# Shaping a small binder for a glyoxalase-family protein

Our target is a glyoxalase/fosfomycin resistance/dioxygenase domain-containing protein.

Target sequence: MQLNHYLNFQGQAEQAFNFYKSVFGGEFGMLSRYGDMPAPEGVTLSEADKNLVLHVSLPINEYTVLMASDTNDQFCAPNSVFTQGNNHYISINLEKDEQEKAKQLFDALSVNGQIEMPLEKTFWGALYGAFTDQFGIKWMVNCQLDT

Its site combines strand residues, including M30, L54 and H55, a helical stretch carrying Y34 and D36, and two loops, around P40 and F75. Facing it is a 94-residue helical minibinder.

Starting binder: SDDDDDDDDDEEKLEELKKLIKKTLKEIFKEFREALNNGDEKKLSKLFNAYMKFYIFAIDKLQKLMNHKEAKEVFSELAEEAEKEVKEEEKKKQ

Modelled complex:
Amino acid sequence: MQLNHYLNFQGQAEQAFNFYKSVFGGEFGMLSRYGDMPAPEGVTLSEADKNLVLHVSLPINEYTVLMASDTNDQFCAPNSVFTQGNNHYISINLEKDEQEKAKQLFDALSVNGQIEMPLEKTFWGALYGAFTDQFGIKWMVNCQLDT
Amino acid sequence: SDDDDDDDDDEEKLEELKKLIKKTLKEIFKEFREALNNGDEKKLSKLFNAYMKFYIFAIDKLQKLMNHKEAKEVFSELAEEAEKEVKEEEKKKQ
Repeated sequence: MQLNHYLNFQGQAEQAFNFYKSVFGGEFGMLSRYGDMPAPEGVTLSEADKNLVLHVSLPINEYTVLMASDTNDQFCAPNSVFTQGNNHYISINLEKDEQEKAKQLFDALSVNGQIEMPLEKTFWGALYGAFTDQFGIKWMVNCQLDT
Repeated sequence: SDDDDDDDDDEEKLEELKKLIKKTLKEIFKEFREALNNGDEKKLSKLFNAYMKFYIFAIDKLQKLMNHKEAKEVFSELAEEAEKEVKEEEKKKQ
């Protein structure tokens, strides 16, 4: 069993995932737009909606894939309107020999975002920081300092 | 052993996958046509969500056998075939 992060955006999914790709590296596993999916007869999409991201995936490593969609107002807001939340973080956990990588990821991902806790040594012996990125996604960076 | 370890008959796997995809598309498109005829907006929303999830699933499966561009093309061809077959079946029931 594998758990993956699935993010929602209001039209920024491709821009966000190009940014994440520039930070994490790799290649998209899938990038499909609503316009790529054949419309059932009698169903129409606006030109703006056709360009929204239906699905994008970015493999980070052998254990983690980031995924996202843009919301589509016509048919696809299952059970709710889009609302940016504050109750979910993606935690990047790093080993004690990866402190420079932790700093690099924190600095790169937090560009044009809001730092909530600067990346600093904590009383529990880790290098830790938290921020909201420029697309509204919340991240934690936690790097072990001792075994 | 040899029979089970290395089945690389991708042609057979592709044809079986295409058959499954088209069958599912026909079921989805029949339900879309019914929901549109009845003006059932709640069912249309549920069907569109289901169709999106099926599209992502189908593209992922096709991509194991071909590249992403080819997978999209195959899916589009099957959708066109499914739509034609659904229309023809409805004419026979009239």

Every structure and effect you will meet comes from computer prediction, not measurement. Each variant is built on, and compared with, the best design so far, our baseline.

## K72→M

We begin in binder helix 3, where K72 forms a salt bridge with target D36 and hydrogen-bonds to the backbone of target L31. K72→M presumably leaves binding on par with the baseline. Methionine loses both polar links but still rests against D36, so those links seem dispensable here. We keep lysine.

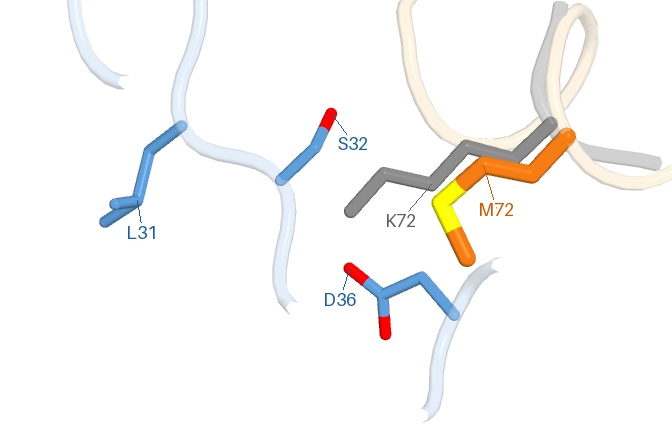
K72→M near target L31, S32 and D36, with the old side chain gray, the new one orange and target residues blue. The close-ups each come from a single predicted structure, whose polar contacts are dashed; some don't hold up in repeat predictions, and the text doesn't count them.

## F32→I + L44→M + I56→N

Binder F32 lies against target P40 and V43, L44 has no steady partner, and I56 covers target M30, L54 and H55. Predicted affinity decreases. I32 loses V43, M44 only grazes it, and N56 adds a hydrogen bond to target S32. Reduced hydrophobic coverage may be the cost, though we cannot single out one replacement.

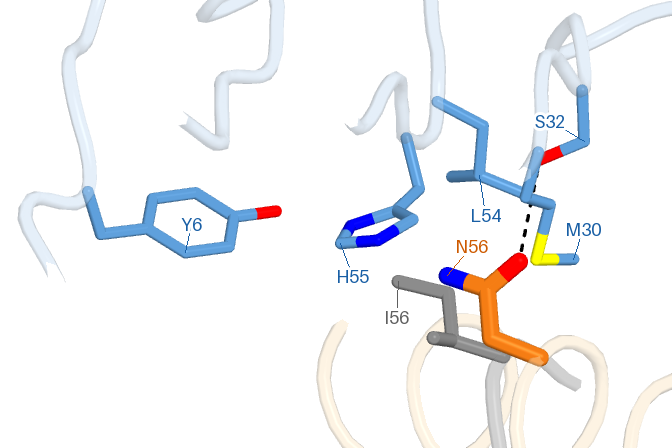
I56→N beside target M30, S32, L54 and H55.

## N38→K

N38, in binder helix 1, makes no lasting target contact. With N38→K, the modelled association seems to hold. Lysine finds no partner either, which probably explains the indifference, and the baseline stands.

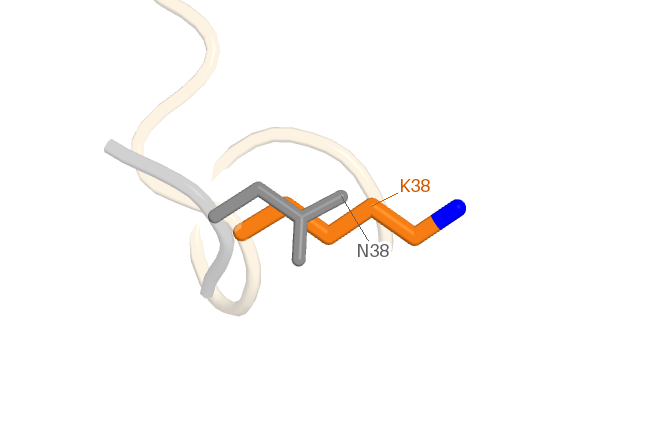
N38→K, with no target residue close enough to draw.

## L36→M + L44→F

Binder L36 touches target G42, while L44 is unengaged. Once these replacements are introduced, the computed interaction weakens. Yet M36 adds target E41 and F44 reaches target V43, so the contacts do not explain the decline.

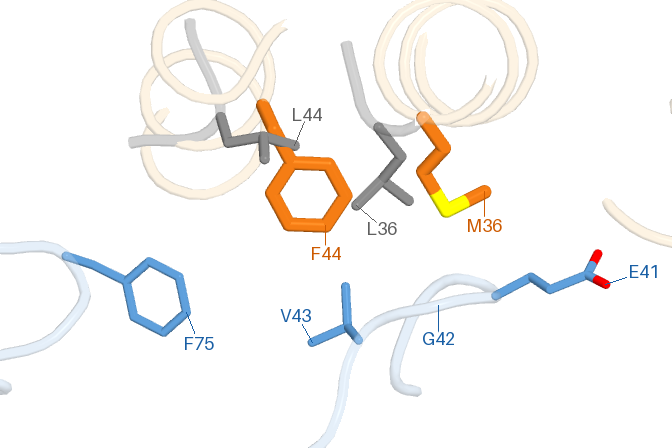
L36→M + L44→F near target E41, G42 and V43.

## L36→F + E83→T

Again we replace binder L36, beside target G42, now together with E83, which sits against the like-charged target E41. The pair is likely neutral for binding. F36 touches both E41 and G42, and T83 leaves the interface. Relief of repulsion may be offset by the loss of binder K87's salt bridge to E41. We retain neither.

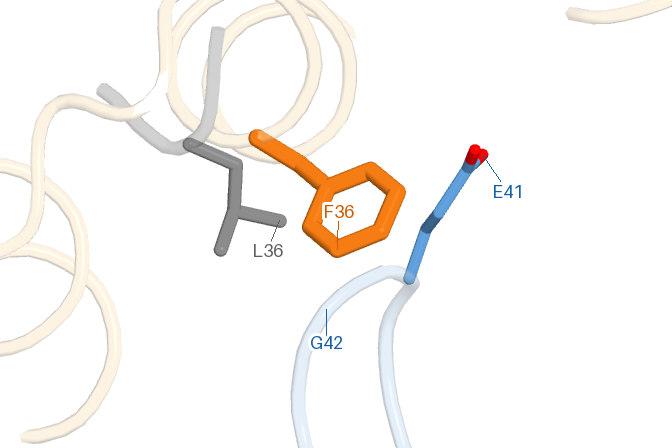
L36→F beside target E41 and G42.

## Y51→F

In binder helix 2, Y51 lies along target M37, P38 and P40 and hydrogen-bonds to the P38 backbone. The variant's predicted grip loosens. Phenylalanine touches the same three residues but lacks the hydroxyl, suggesting that this hydrogen bond helps anchor the loop.

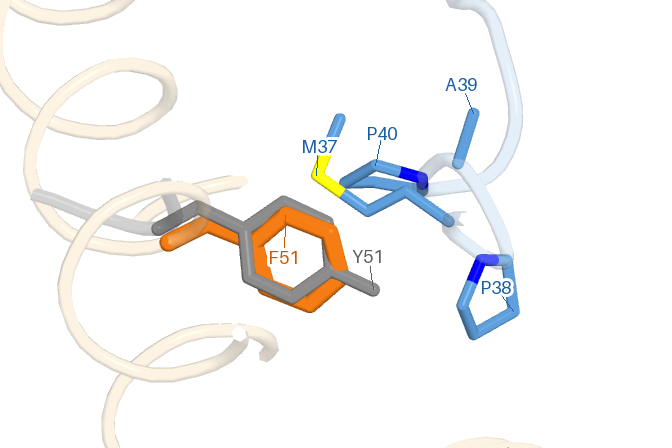
Y51→F against target M37, P38 and P40.

## M52→K

Next door, binder M52 contacts target Y34, M37 and L54. M52→K presumably makes the binder superior to the baseline. Lysine gives up M37, stays against Y34 and L54, and hydrogen-bonds to target Y34 and S69. A long carbon chain ending in an amine seems to suit this mix of greasy surfaces and hydroxyls. We carry K52 forward.

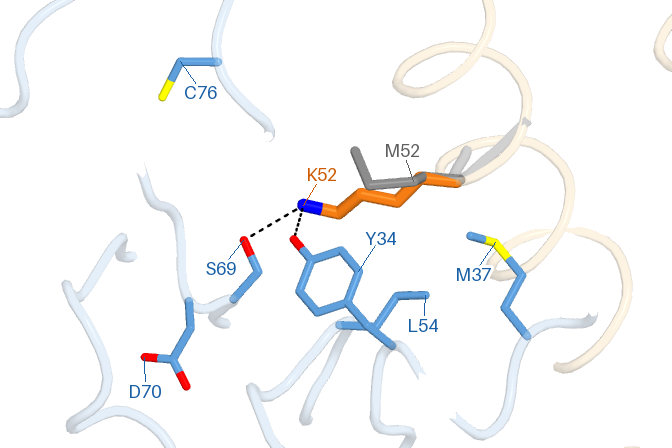
M52→K among target Y34, M37, L54 and S69.

## F32→W + F75→W

Binder F32 covers target P40 and V43, and the binder's own F75 meets target P38. Expected affinity falls. Both tryptophans keep those partners, and W32 hydrogen-bonds to the target E41 backbone. However, binder F29 loses P40 and binder F48 loses target Y34, so the larger rings may disturb their neighbours.

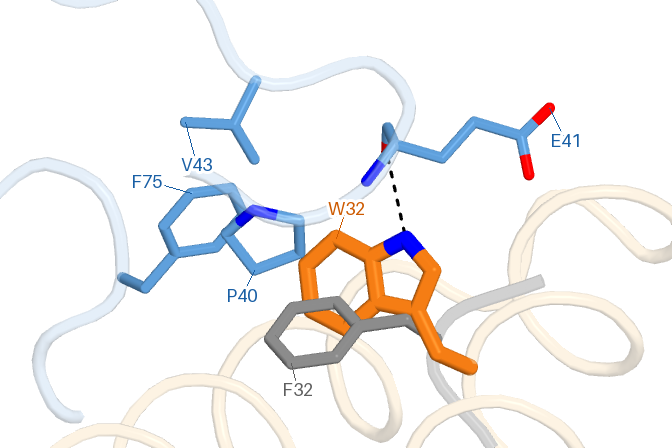
F32→W near target P40, E41 and V43.

## N49→R + E83→Q

Binder N49 just brushes target F75, and E83 remains near the negative charge of target E41. With this pair, the predicted association improves. R49 extends to target A77, while uncharged Q83 skims target A39 and P40. Longer reach, reduced repulsion or both could be responsible. Both replacements join the baseline.

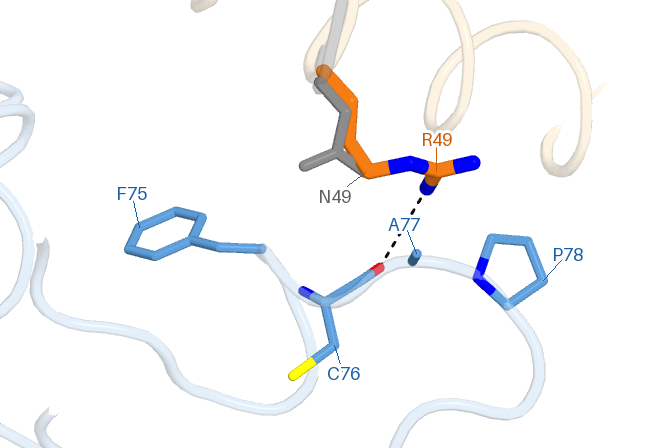
N49→R beside target F75, C76 and A77.

## I56→V + K87→W

Binder I56 sits on target M30, L54 and H55, whereas K87 now hardly reaches target E41. The computed interaction persists essentially unaltered. V56 loses L54 but keeps the other two, and W87 remains peripheral. A slightly smaller hydrophobe at 56 appears acceptable, but the baseline stays.

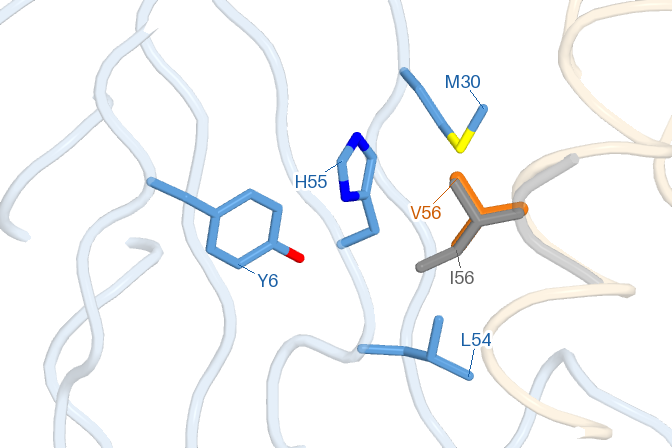
I56→V near target M30, L54 and H55.

## L44→M + F48→Y + H68→L

On the binder, L44 lacks a steady contact, F48 nestles among target Y34, M37, V43 and F75, and H68 touches target M30 and hydrogen-bonds to the target L31 backbone. This trio is predicted to benefit binding. M44 reaches target G42, Y48 adds target P40, and L68 keeps M30 without the hydrogen bond. Broader nonpolar contact is a plausible reason, and we adopt all three.

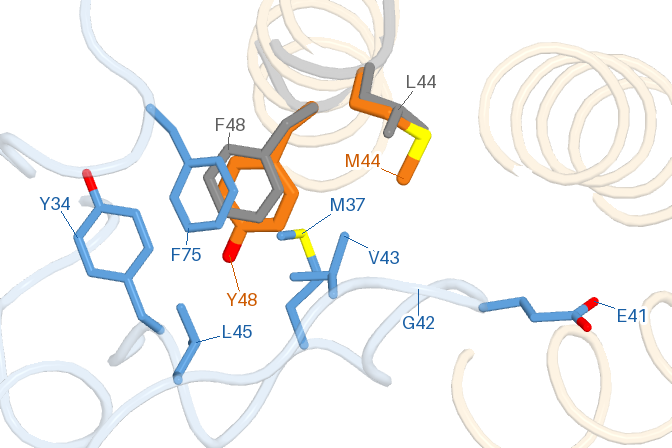
F48→Y + L44→M among target Y34, M37, G42, V43 and F75.

## I56→G + F75→V + A79→K

Binder I56 now contacts target L54 and H55, while binder F75 and A79 both meet target P38. The modelled grip loosens drastically. No reliable bound arrangement emerges, so we have no new contacts to read. Glycine may destabilize helix 2, and the other replacements may spoil the fit around P38.

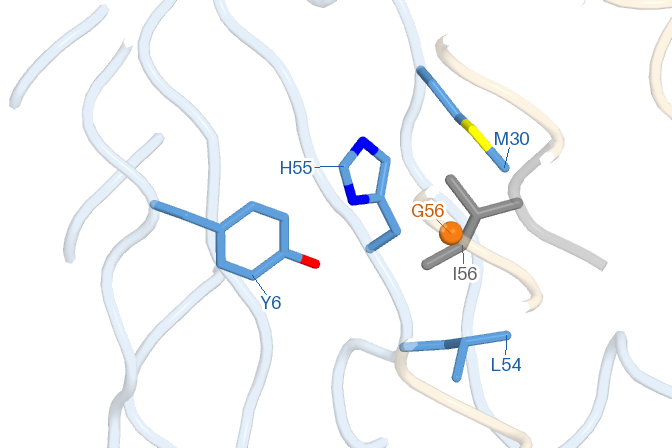
I56→G near target M30, L54 and H55.

## F32→W + Y48→T + R49→K

Binder F32 rests on target P40 and V43, Y48 spans target Y34, M37, P40, V43 and F75, and R49 meets target C76 and A77, hydrogen-bonding to the C76 backbone. This variant is presumably inferior to the baseline. W32 and T48 hydrogen-bond to the backbones of target E41 and Q74, respectively, but T48 keeps only F75 of the ring's partners, and K49 loses C76. Those bonds apparently cannot repay the lost packing.

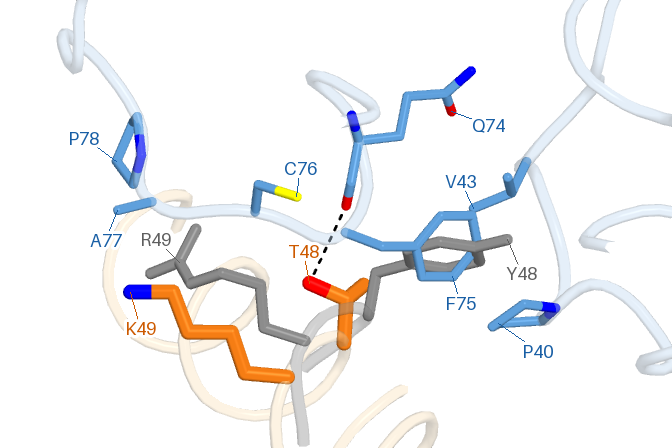
Y48→T + R49→K near target V43, Q74, F75, C76 and A77.

## Y48→F

Now we reverse one earlier replacement, at the binder tyrosine that bridges target Y34, the P40 loop and F75. Predicted affinity is maintained. Phenylalanine loses only P40, so the ring seems to matter more than the hydroxyl. The trio's earlier gain therefore probably owes more to M44, L68 or both. Y48 stays.

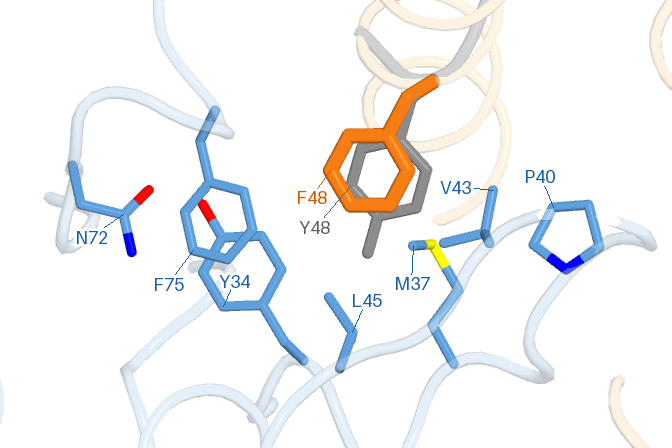
Y48→F among target Y34, M37, P40, V43 and F75.

## Q83→M

Binder Q83 only skirts target A39, P40 and E41. With Q83→M, the computed association seems to hold steady. Methionine merely grazes P40, probably too lightly for its hydrophobicity to count, and we keep glutamine.

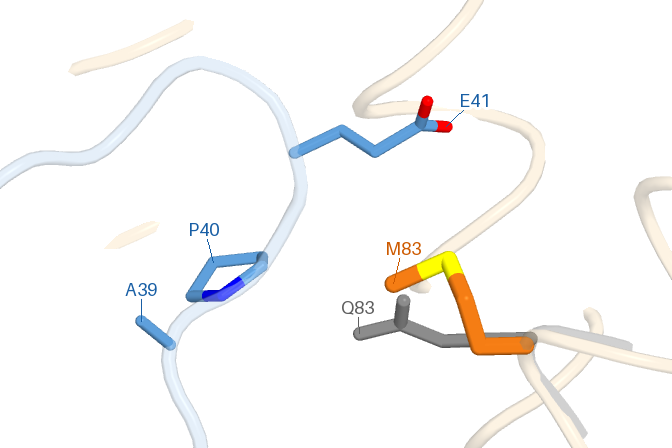
Q83→M near target A39, P40 and E41.

## F29→S + K52→P + Y55→W

Binder F29 lies on target P40, K52 hydrogen-bonds to target Y34 and S69, and Y55 contacts target S32, M37 and L54. The predicted interaction weakens sharply. S29 trades P40 for a hydrogen bond to target E41, W55 adds target D36, and P52 touches target M37 and F75 but loses both of lysine's bonds. Proline may also distort helix 2, although any of the three could contribute.

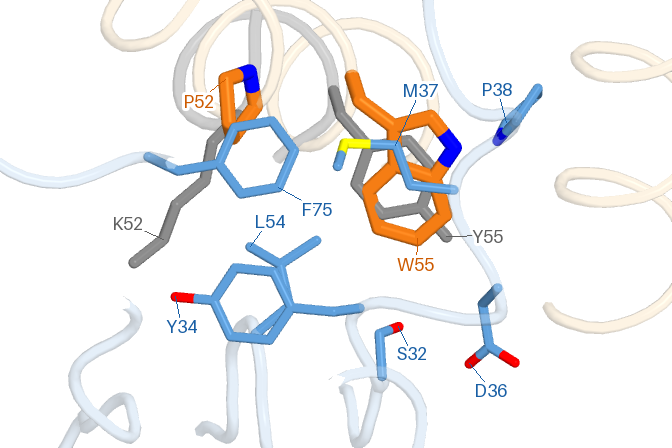
Y55→W + K52→P near target S32, Y34, D36, M37 and L54.

## D60→I

D60, in binder helix 2, has only a glancing contact with target M30. D60→I is likely neutral for binding. Isoleucine gains no firmer hold, and although binder Y55 and I56 pick up M30, this apparently adds little. The baseline stands.

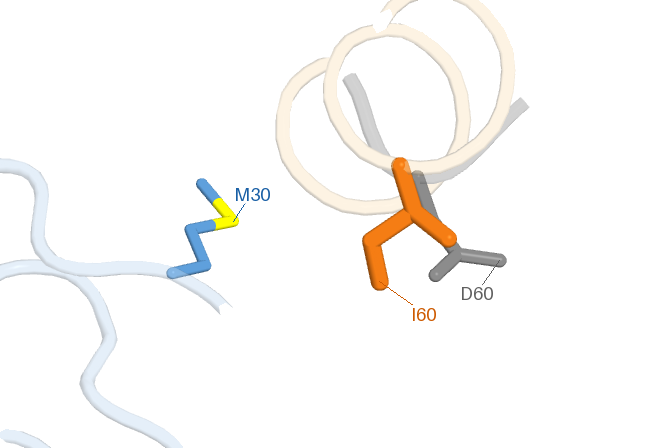
D60→I beside target M30.

## The resulting design

Our best design carries L44→M + F48→Y + N49→R + M52→K + H68→L + E83→Q. It is predicted to bind far better than the starting binder, with a confidently modelled interface.

Final binder: SDDDDDDDDDEEKLEELKKLIKKTLKEIFKEFREALNNGDEKKMSKLYRAYKKFYIFAIDKLQKLMNLKEAKEVFSELAEEAQKEVKEEEKKKQ

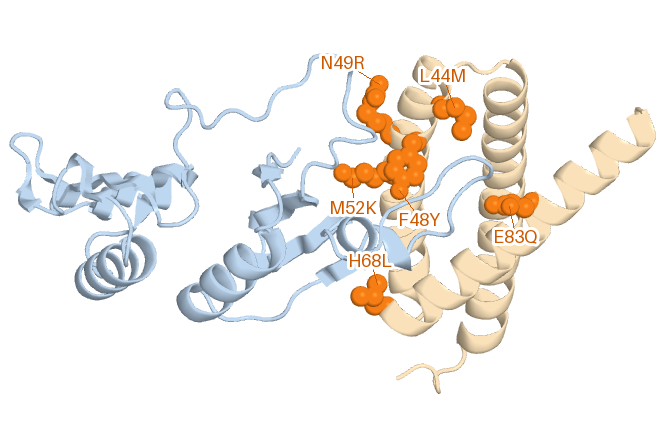
The final complex, with the target pale blue, the binder pale orange and side chains that differ from the start as orange spheres.

So what does this target want? The predictions favor an interface centred on binder helix 2: an aromatic ring at 48 among target Y34, M37, V43 and F75, tyrosine at 51 bonding to the target P38 backbone, and lysine at 52 reaching target Y34 and S69. Binder Y55 and a branched hydrophobe at 56 cover the target's strands, while binder F29, F32, F75 and A79 flank the target's P38–P40 stretch.

Around that core, they favor arginine at binder position 49, an uncharged residue at 83, methionine at 44 and leucine at 68, though each is supported only in combination. They argue against removing the hydroxyl at 51 and, less directly, against proline or glycine within helix 2, tryptophan at 32, and trading broad hydrophobic packing for an isolated hydrogen bond.